# Side-chain swaps in a nanobody against a prealbumin-like domain

A glutamate on one strand of the target, a prealbumin-like fold domain-containing protein from Verrucomicrobiota, lies where two loops of a nanobody meet. All structures and binding effects here are computed, not measured.

Target: MISTPSILSCYLLLAATLSAAEPQTGIEGVITVGPVHGGPARIGVPDSRPLVNTTFIAQSRNGTATSFTTDDQGRFRLSLEPGPYTVSLKEKKGGIGRYGPFEVNVVADQMTKVEWRCDTGMR

Starting nanobody: EVQLVESGGGLVQPGGSLRLSCVGSGRGVNNYIRGWYRQAPGQEPEFLARILPLFPTQYADSVKGRFTISRDLAKSTVYLQMDYLKPEDTAVYYCNAYSSVTPDDAWGQGTQVTVSS

Predicted starting complex, target first:
């Protein structure tokens, strides 16, 4: 009698633990900012960039607030309860740009994907 | 793509009123965040007011009580009612719309408001 069930059980347990992860509820996406240069676009020079290492606050209608910080590619992932949120810059920097607010409606059992663009104010 | 056209600027005496209009076009423009900004010569642009689809309207402290933002969804139009105008309100006024779902935004070309006796 071959005890291959133990090896298959180990693989099944690994697969089960991966598949046992609950469906996530929240937001994920990328935040960019532009224009990054005044005047006409230049060949080989990007017109926008990822908004990196920047902290935002997601705030529900009842005032519950959760923060997140973008990575070195302007990406983020945040678990939230279902419902509508505003998403705003945590520490407002001086200057002429617009960095939100954004609105998102979070739906249960899925990650809402967003692509948000902030405006430097350059013209 | 979303496009915006401002109108309603002009010359007005101190203490007067103006209503600016911002007509929007394009798919889904009524679900965009809509707002007003102004810029005087040599100054940084200043946020004034915005309408959010899901949350209360917002106003800058400098105009709260004098300016009122509103909208007509059937016309995809956002208004800025400006009362008790002062010379300091002299600027080019811009409307803006941006999406919270995609990286879409638009700015109008601006409308001049001049408050002078």
């Amino acid at each position: 009698m071959i005890s291959t069930p133990s090896i298959l059980s180990c693989y099944l347990l690994l697969a089960a633990t991966l598949s046992a992860a609950e469906p996530q509820t929240g937001i994920e996406g990328v935040i960019t900012v532009g224009p990054v240069h005044g005047g006409p676009a230049r060949i080989g020079v990007p017109d926008s960039r990822p908004l990196v290492n920047t902290t935002f606050i997601a705030q529900s209608r009842n005032g519950t607030a959760t923060s997140f910080t973008t990575d070195d590619q302007g990406r983020f992932r945040l678990s939230l309860e279902p419902g509508p949120y505003t998403v705003s810059l945590k520490e407002k920097k001086g200057g002429i740009g617009r960095y939100g607010p954004f609105e998102v409606n979070v739906v249960a059992d899925q990650m809402t994907k967003v692509e948000w663009r902030c405006d430097t104010g350059m013209r | 793509e979303v496009q915006l056209v401002e109108s309603g600027g002009g010359l007005v005496q101190p203490g007067g009123s103006l209503r600016l209009s911002c007509v929007g076009s394009g798919r889904g423009v009524n679900n965009y965040i809509r707002g007003w900004y102004r810029q005087a010569p040599g100054q940084e642009p200043e946020f004034l007011a915005r309408i959010l689809p899901l949350f209360p309207t917002q106003y800058a402290d400098s105009v709260k009580g004098r300016f009122t933002i509103s909208r007509d969804l059937a016309k995809s139009t956002v208004y800025l009612q400006m009362d008790y105008l002062k010379p300091e309100d002299t600027a080019v006024y811009y409307c803006n719309a941006y999406s919270s779902v995609t990286p879409d935004d638009a700015w109008g070309q601006g409308t001049q408001v001049t408050v002078s006796s």

Numbering is sequential along each chain, rather than by an antibody scheme. Swapped residues always belong to the binder. Each variant is built on the running best, initially the starting design, and is discarded unless it takes that place.

## L54D+P103I

In CDR2, Leu54 rests on target Glu103 and hydrogen-bonds through backbone to it and Arg61. In CDR3, Pro103 lies against target Glu115 and Arg117. Is L54D+P103I expected to increase affinity?

Prediction: No; a large decrease is expected. The binder shifts, Asp54 only grazes target Arg61, and Ile103 finds no lasting partner. An acid beside target Glu103 may be repelled.

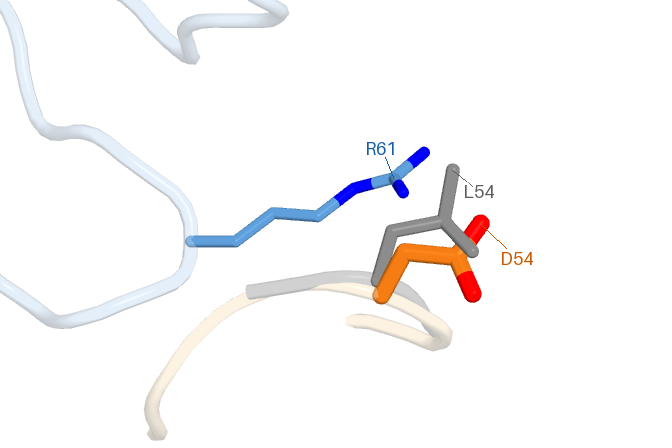
L54D near target Arg61, with the old binder overlaid on the new pose, the old side chain gray, the new orange and target residues blue. The close-ups each come from a single predicted structure, whose polar contacts are dashed; the text goes by what most predictions agree on, which may be fewer bonds.

## L52F+D105S

Leu52 in CDR2 touches target Pro101 and Glu103. Asp105 in CDR3 forms a salt bridge with target Arg98, near like-charged Asp119. Does L52F+D105S help or harm predicted binding?

Prediction: It harms, badly. The binder docks differently, with Phe52 unengaged and Ser105 brushing target Val36, Arg49 and Met122. Extra bulk or the lost charge pair could be responsible.

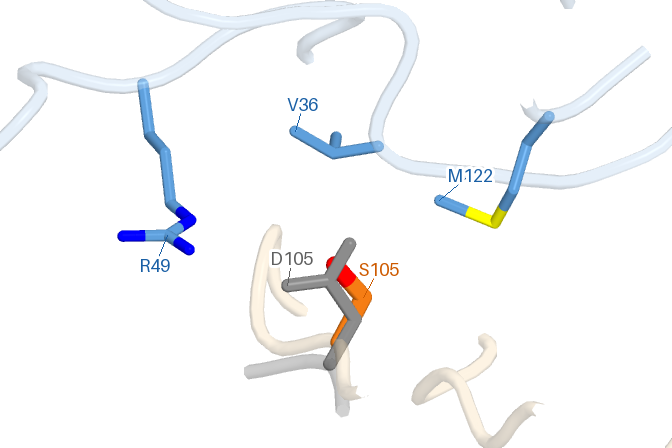
D105S near target Val36, Arg49 and Met122, with the old binder overlaid on the new pose.

## S100K+V101R

Ser100 in CDR3 nestles against target Phe102 and Glu103, hydrogen-bonding to Glu103's backbone and, through backbone, to Trp116. Val101 skims target Val114, Glu115 and Trp116. True or false: S100K+V101R is predicted to bind less tightly than the running best.

Prediction: True, much less tightly. No reliable pose emerges. Lysine may be too long for serine's snug site.

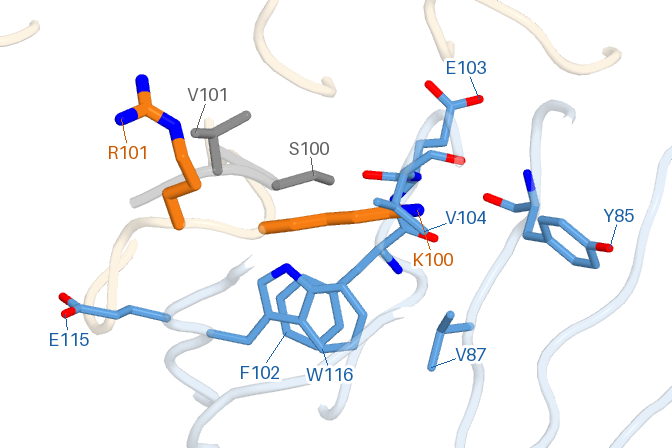
S100K+V101R overlaid on the earlier pose, near target Phe102, Glu103, Glu115 and Trp116.

## Y98M+V101H

Tyr98 in CDR3 lies against target Arg98, Pro101 and Phe102 and hydrogen-bonds to Pro101's backbone. Val101 makes only glancing contact. Is Y98M+V101H expected to raise affinity?

Prediction: No; a steep drop is expected. The binder's placement becomes uncertain. Methionine lacks tyrosine's ring and hydroxyl, though His101 may share the blame.

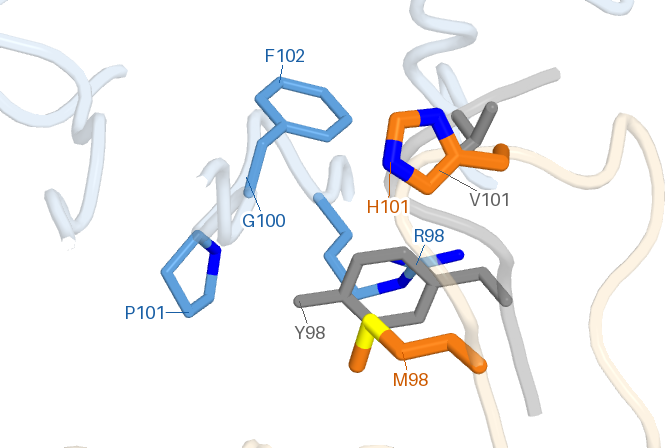
Y98M+V101H, with target Arg98, Pro101 and Phe102.

## P53S+Y98F

Pro53 in CDR2 leans on target Glu103, while Tyr98 bonds to the backbone of target Pro101. Does P53S+Y98F help or harm modelled binding?

Prediction: It harms greatly. Ser53 makes a backbone hydrogen bond with target Glu103, but Phe98 retains only target Arg98, and binder Ser100 lets go of target Glu103. The missing hydroxyl plausibly helped position CDR3.

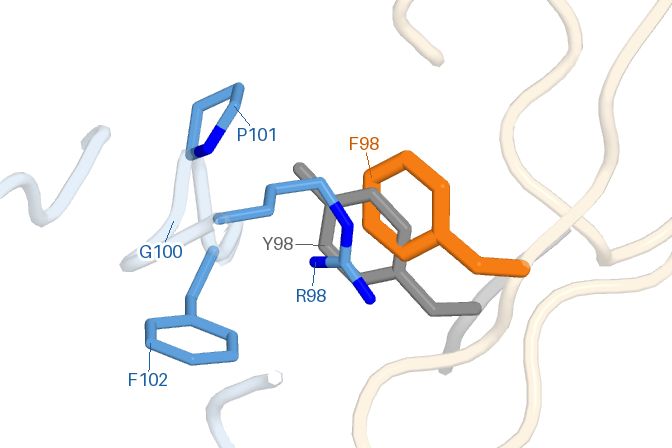
Y98F beside target Arg98, Pro101 and Phe102.

## P53R+T102S

Pro53 sits against target Glu103, and Thr102 in CDR3 just reaches target Glu115. True or false: P53R+T102S is predicted to bind less tightly than the running best.

Prediction: False; it binds more tightly and becomes the running best. Arg53 makes a backbone hydrogen bond with target Glu103, while Ser102 has no stable contact. Binder Pro103 and Asp104 gain polar links to target Arg117, although packing on target Phe102 is lost. Replacing proline frees a backbone NH, which may help, but neither swap is tested alone.

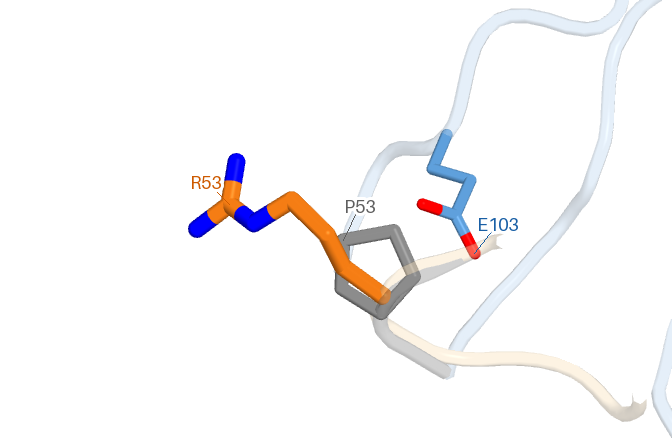
P53R beside target Glu103.

## V29F+R53S

Val29 in CDR1 has no regular target partner, and Arg53 bonds through backbone to target Glu103. Is V29F+R53S expected to increase affinity?

Prediction: No; little change is expected, so Arg53 stays. Phe29 is also unengaged. Ser53 keeps the backbone bond and adds another hydrogen bond to target Glu103, suggesting that arginine's charge is dispensable.

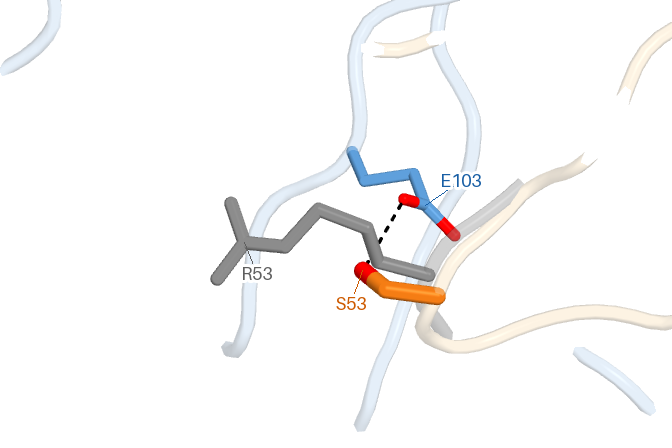
R53S beside target Glu103.

## L54N+Q58V

Leu54 now touches target Pro84 as well as Glu103, keeping its backbone bonds. Gln58 in CDR2 grazes target Pro101. Does L54N+Q58V help or harm predicted binding?

Prediction: It harms severely. The complex has no dependable arrangement. As with aspartate earlier, a polar side chain at 54 probably replaces leucine's nonpolar packing poorly.

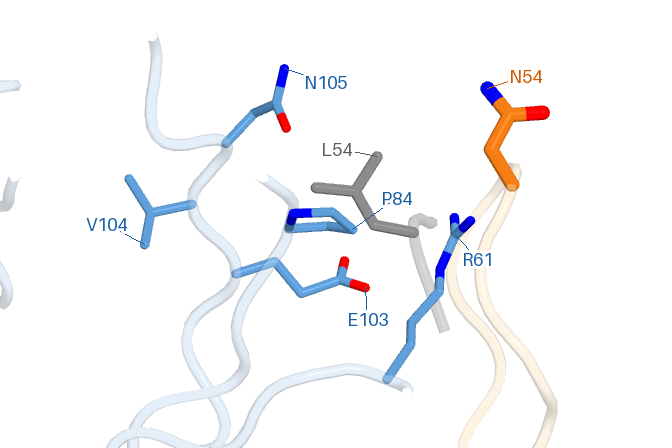
L54N overlaid on the earlier pose, near target Arg61, Pro84 and Glu103.

## L54I+D105E

Leu54 covers target Pro84 and Glu103, with backbone bonds to Arg61 and Glu103. Asp105 pairs with target Arg98 and presses on Asp119. True or false: L54I+D105E is predicted to bind less tightly than the running best.

Prediction: False; it binds more tightly and is the new running best. Ile54 keeps those contacts except the Arg61 bond. Glu105 keeps the salt bridge, still near target Asp119 but no longer pressed against it. Binder Tyr98 and Ser100 regain target Phe102, while the polar links to target Arg117 go. Either conservative swap may improve the seating.

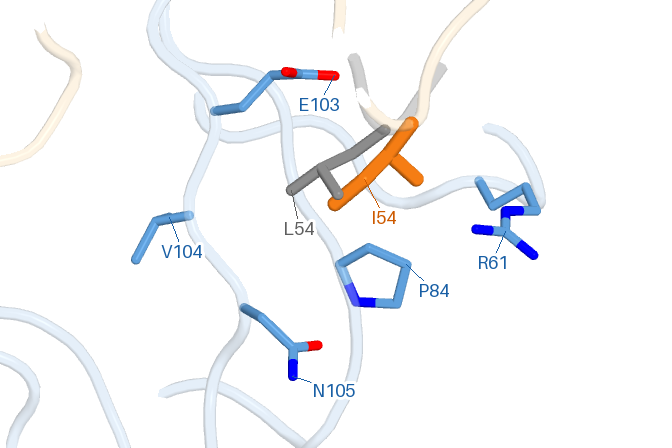
L54I with target Arg61, Pro84 and Glu103.

## R50N+S100G

Arg50 in CDR2 rests on target Pro101, and Ser100 spans target Phe102, Glu103 and Trp116. Is R50N+S100G expected to improve affinity?

Prediction: No; a large loss is expected. No convincing pose is found. Asparagine may fall short of the proline, while glycine gives up serine's hydroxyl and may loosen the loop.

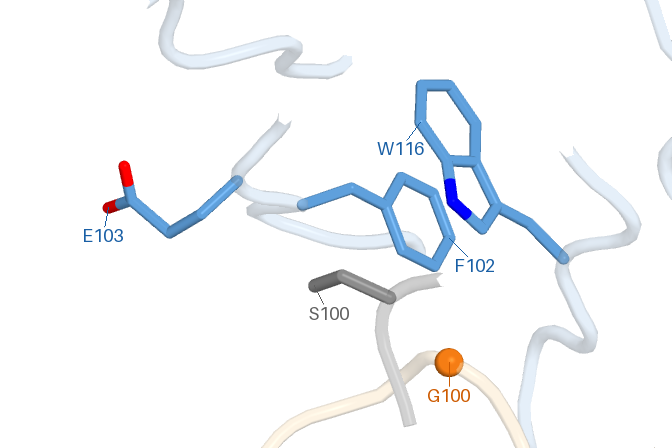
S100G with target Phe102, Glu103 and Trp116.

## I54F+Y98K

Ile54 lies on target Pro84 and Glu103, and Tyr98 on target Arg98, Pro101 and Phe102. Does I54F+Y98K help or harm computed binding?

Prediction: It harms. Phe54 keeps isoleucine's partners and adds target Arg61 and Asn105. Lys98 touches target Phe102 and bonds to Arg117's backbone but abandons Pro101. Binder Phe55 loses its backbone bond to target Glu103. The new contacts apparently fail to repay the losses.

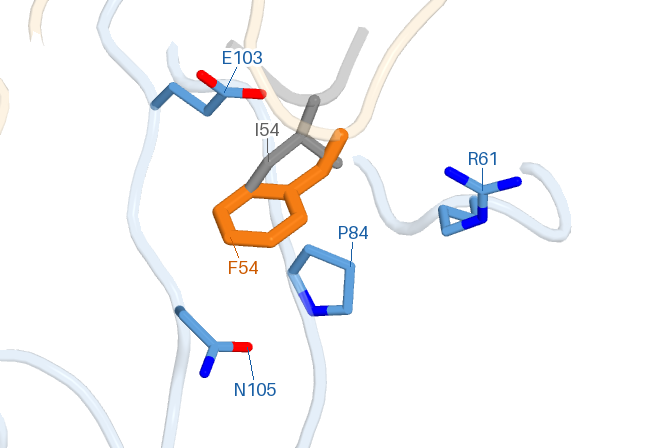
I54F with target Arg61, Pro84, Glu103 and Asn105.

## Q58M+S100W

Gln58 is at the fringe of target Pro101, while Ser100 fits against target Phe102 and Glu103. True or false: Q58M+S100W is predicted to bind less tightly than the running best.

Prediction: True, by a wide margin. The binder adopts another pose, with Trp100 on target His37 and Met58 unengaged. Tryptophan probably cannot fit where serine sat.

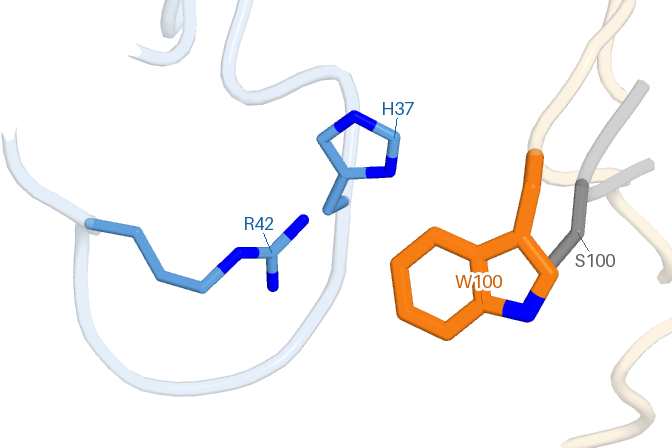
S100W near target His37 and Arg42, with the old binder overlaid on the new pose.

## R50I+Y98S

Arg50 and Tyr98 both contact target Pro101. Is R50I+Y98S expected to increase affinity?

Prediction: No; a sharp decrease is expected. Docking becomes unreliable, perhaps because shortening both side chains uncovers the proline.

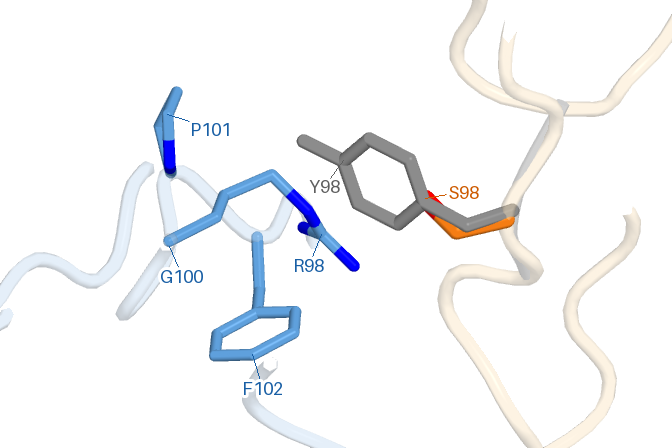
Y98S with target Arg98, Pro101 and Phe102.

## I33M+L52Y

Ile33 in CDR1 skims target Pro101, Phe102 and Glu103, while Leu52 sits on Pro101 and Glu103. Does I33M+L52Y help or harm predicted binding?

Prediction: It harms heavily. No trustworthy pose results. Both aromatic replacements at 52 accompany large losses, hinting at limited room.

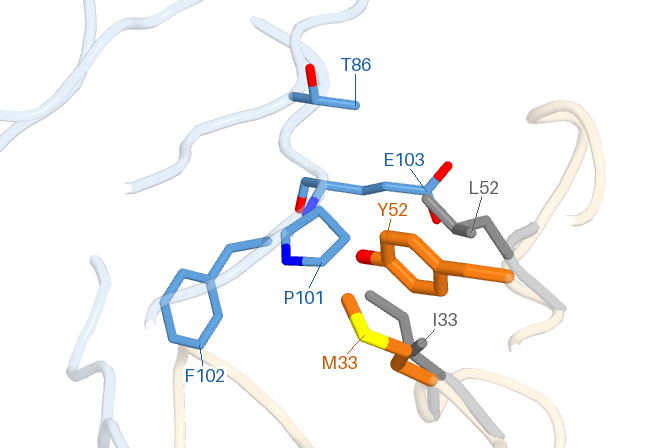
I33M+L52Y overlaid on the earlier pose, near target Thr86, Pro101, Phe102 and Glu103.

## R50S+Y98T

Arg50 touches target Pro101, whose backbone accepts a hydrogen bond from binder Tyr98. True or false: R50S+Y98T is predicted to bind less tightly than the running best.

Prediction: True, far less tightly. The pose is unresolved. Threonine has a hydroxyl, but probably cannot place it where tyrosine does.

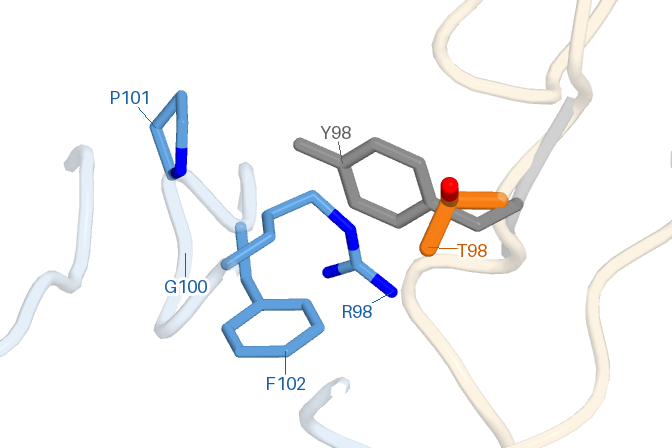
Y98T overlaid on the earlier pose, near target Arg98, Pro101 and Phe102.

## F55H+Y98Q

Phe55 in CDR2 fits among target Ser60, Arg61, Pro84, Tyr85, Thr86 and Glu103, with a backbone bond to the last. Tyr98 covers target Arg98, Pro101 and Phe102. Is F55H+Y98Q expected to raise affinity?

Prediction: No; a large fall is expected. The binder cannot be placed with confidence. Smaller, more polar side chains likely weaken the packing of both loops.

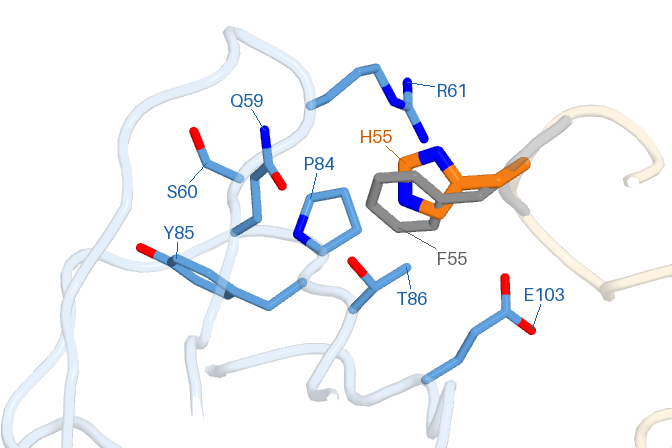
F55H overlaid on the earlier pose, near target Ser60, Arg61, Pro84, Tyr85, Thr86 and Glu103.

## R53S+Y98A

Arg53 bonds through backbone to target Glu103, and Tyr98 contacts target Arg98, Pro101 and Phe102. Does R53S+Y98A help or harm modelled binding?

Prediction: It harms greatly. No credible pose appears. Since R53S was tolerated earlier, losing the tyrosine is the likelier cause.

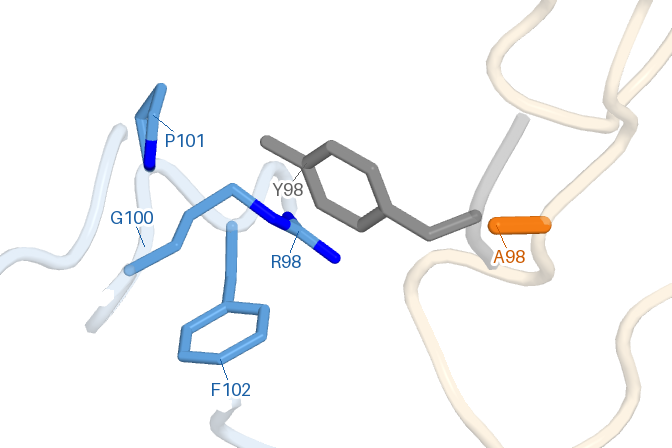
Y98A with target Arg98, Pro101 and Phe102.

## Y98F+E105D

Tyr98 bonds to target Pro101's backbone, and Glu105 pairs with target Arg98. True or false: Y98F+E105D is predicted to bind less tightly than the running best.

Prediction: True, much less tightly. The placement is again doubtful. Asp105 supported the salt bridge in earlier designs, so suspicion falls mainly on the missing hydroxyl.

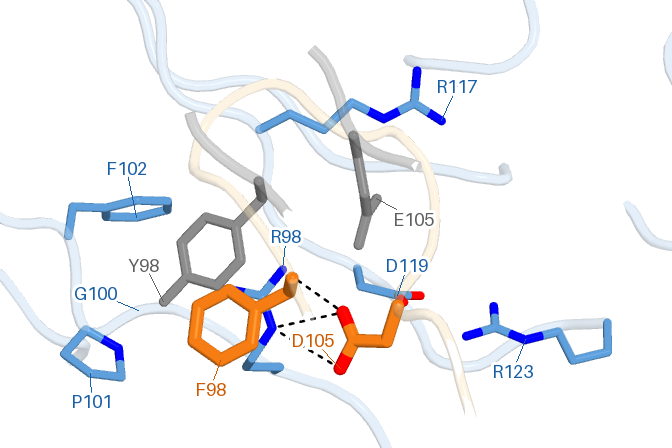
Y98F+E105D with target Arg98, Pro101, Phe102 and Asp119.

## What this target wants

The overall best carries P53R+L54I+T102S+D105E. It has a confidently modelled interface and is predicted to bind far better than the starting design.

Final nanobody: EVQLVESGGGLVQPGGSLRLSCVGSGRGVNNYIRGWYRQAPGQEPEFLARILRIFPTQYADSVKGRFTISRDLAKSTVYLQMDYLKPEDTAVYYCNAYSSVSPDEAWGQGTQVTVSS

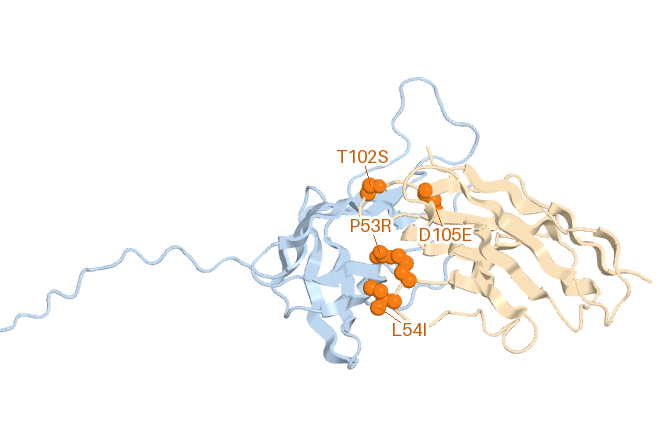
The final complex, with the target pale blue, the binder pale orange and side chains that differ from the start as orange spheres.

Because the swaps come in pairs, preferences at single positions are inferences. In CDR2, the predictions favor backbone hydrogen bonds from binder positions 53 to 55 to target Glu103. Arginine or serine serves at 53. A branched nonpolar side chain suits 54, and phenylalanine at 55 fills the patch around target Pro84. Long Arg50 and aliphatic Leu52 cover target Pro101.

In CDR3, they favor tyrosine at 98, with its ring against target Arg98, Pro101 and Phe102 and its hydroxyl reaching the backbone. Position 100 suits a small hydrogen-bonding serine, and 105 an acid facing target Arg98, glutamate in the best design.

The predictions argue against replacing binder Tyr98 or Ser100, shortening Arg50, putting an aromatic ring at 52, making 54 or 55 polar, or removing the charge at 105.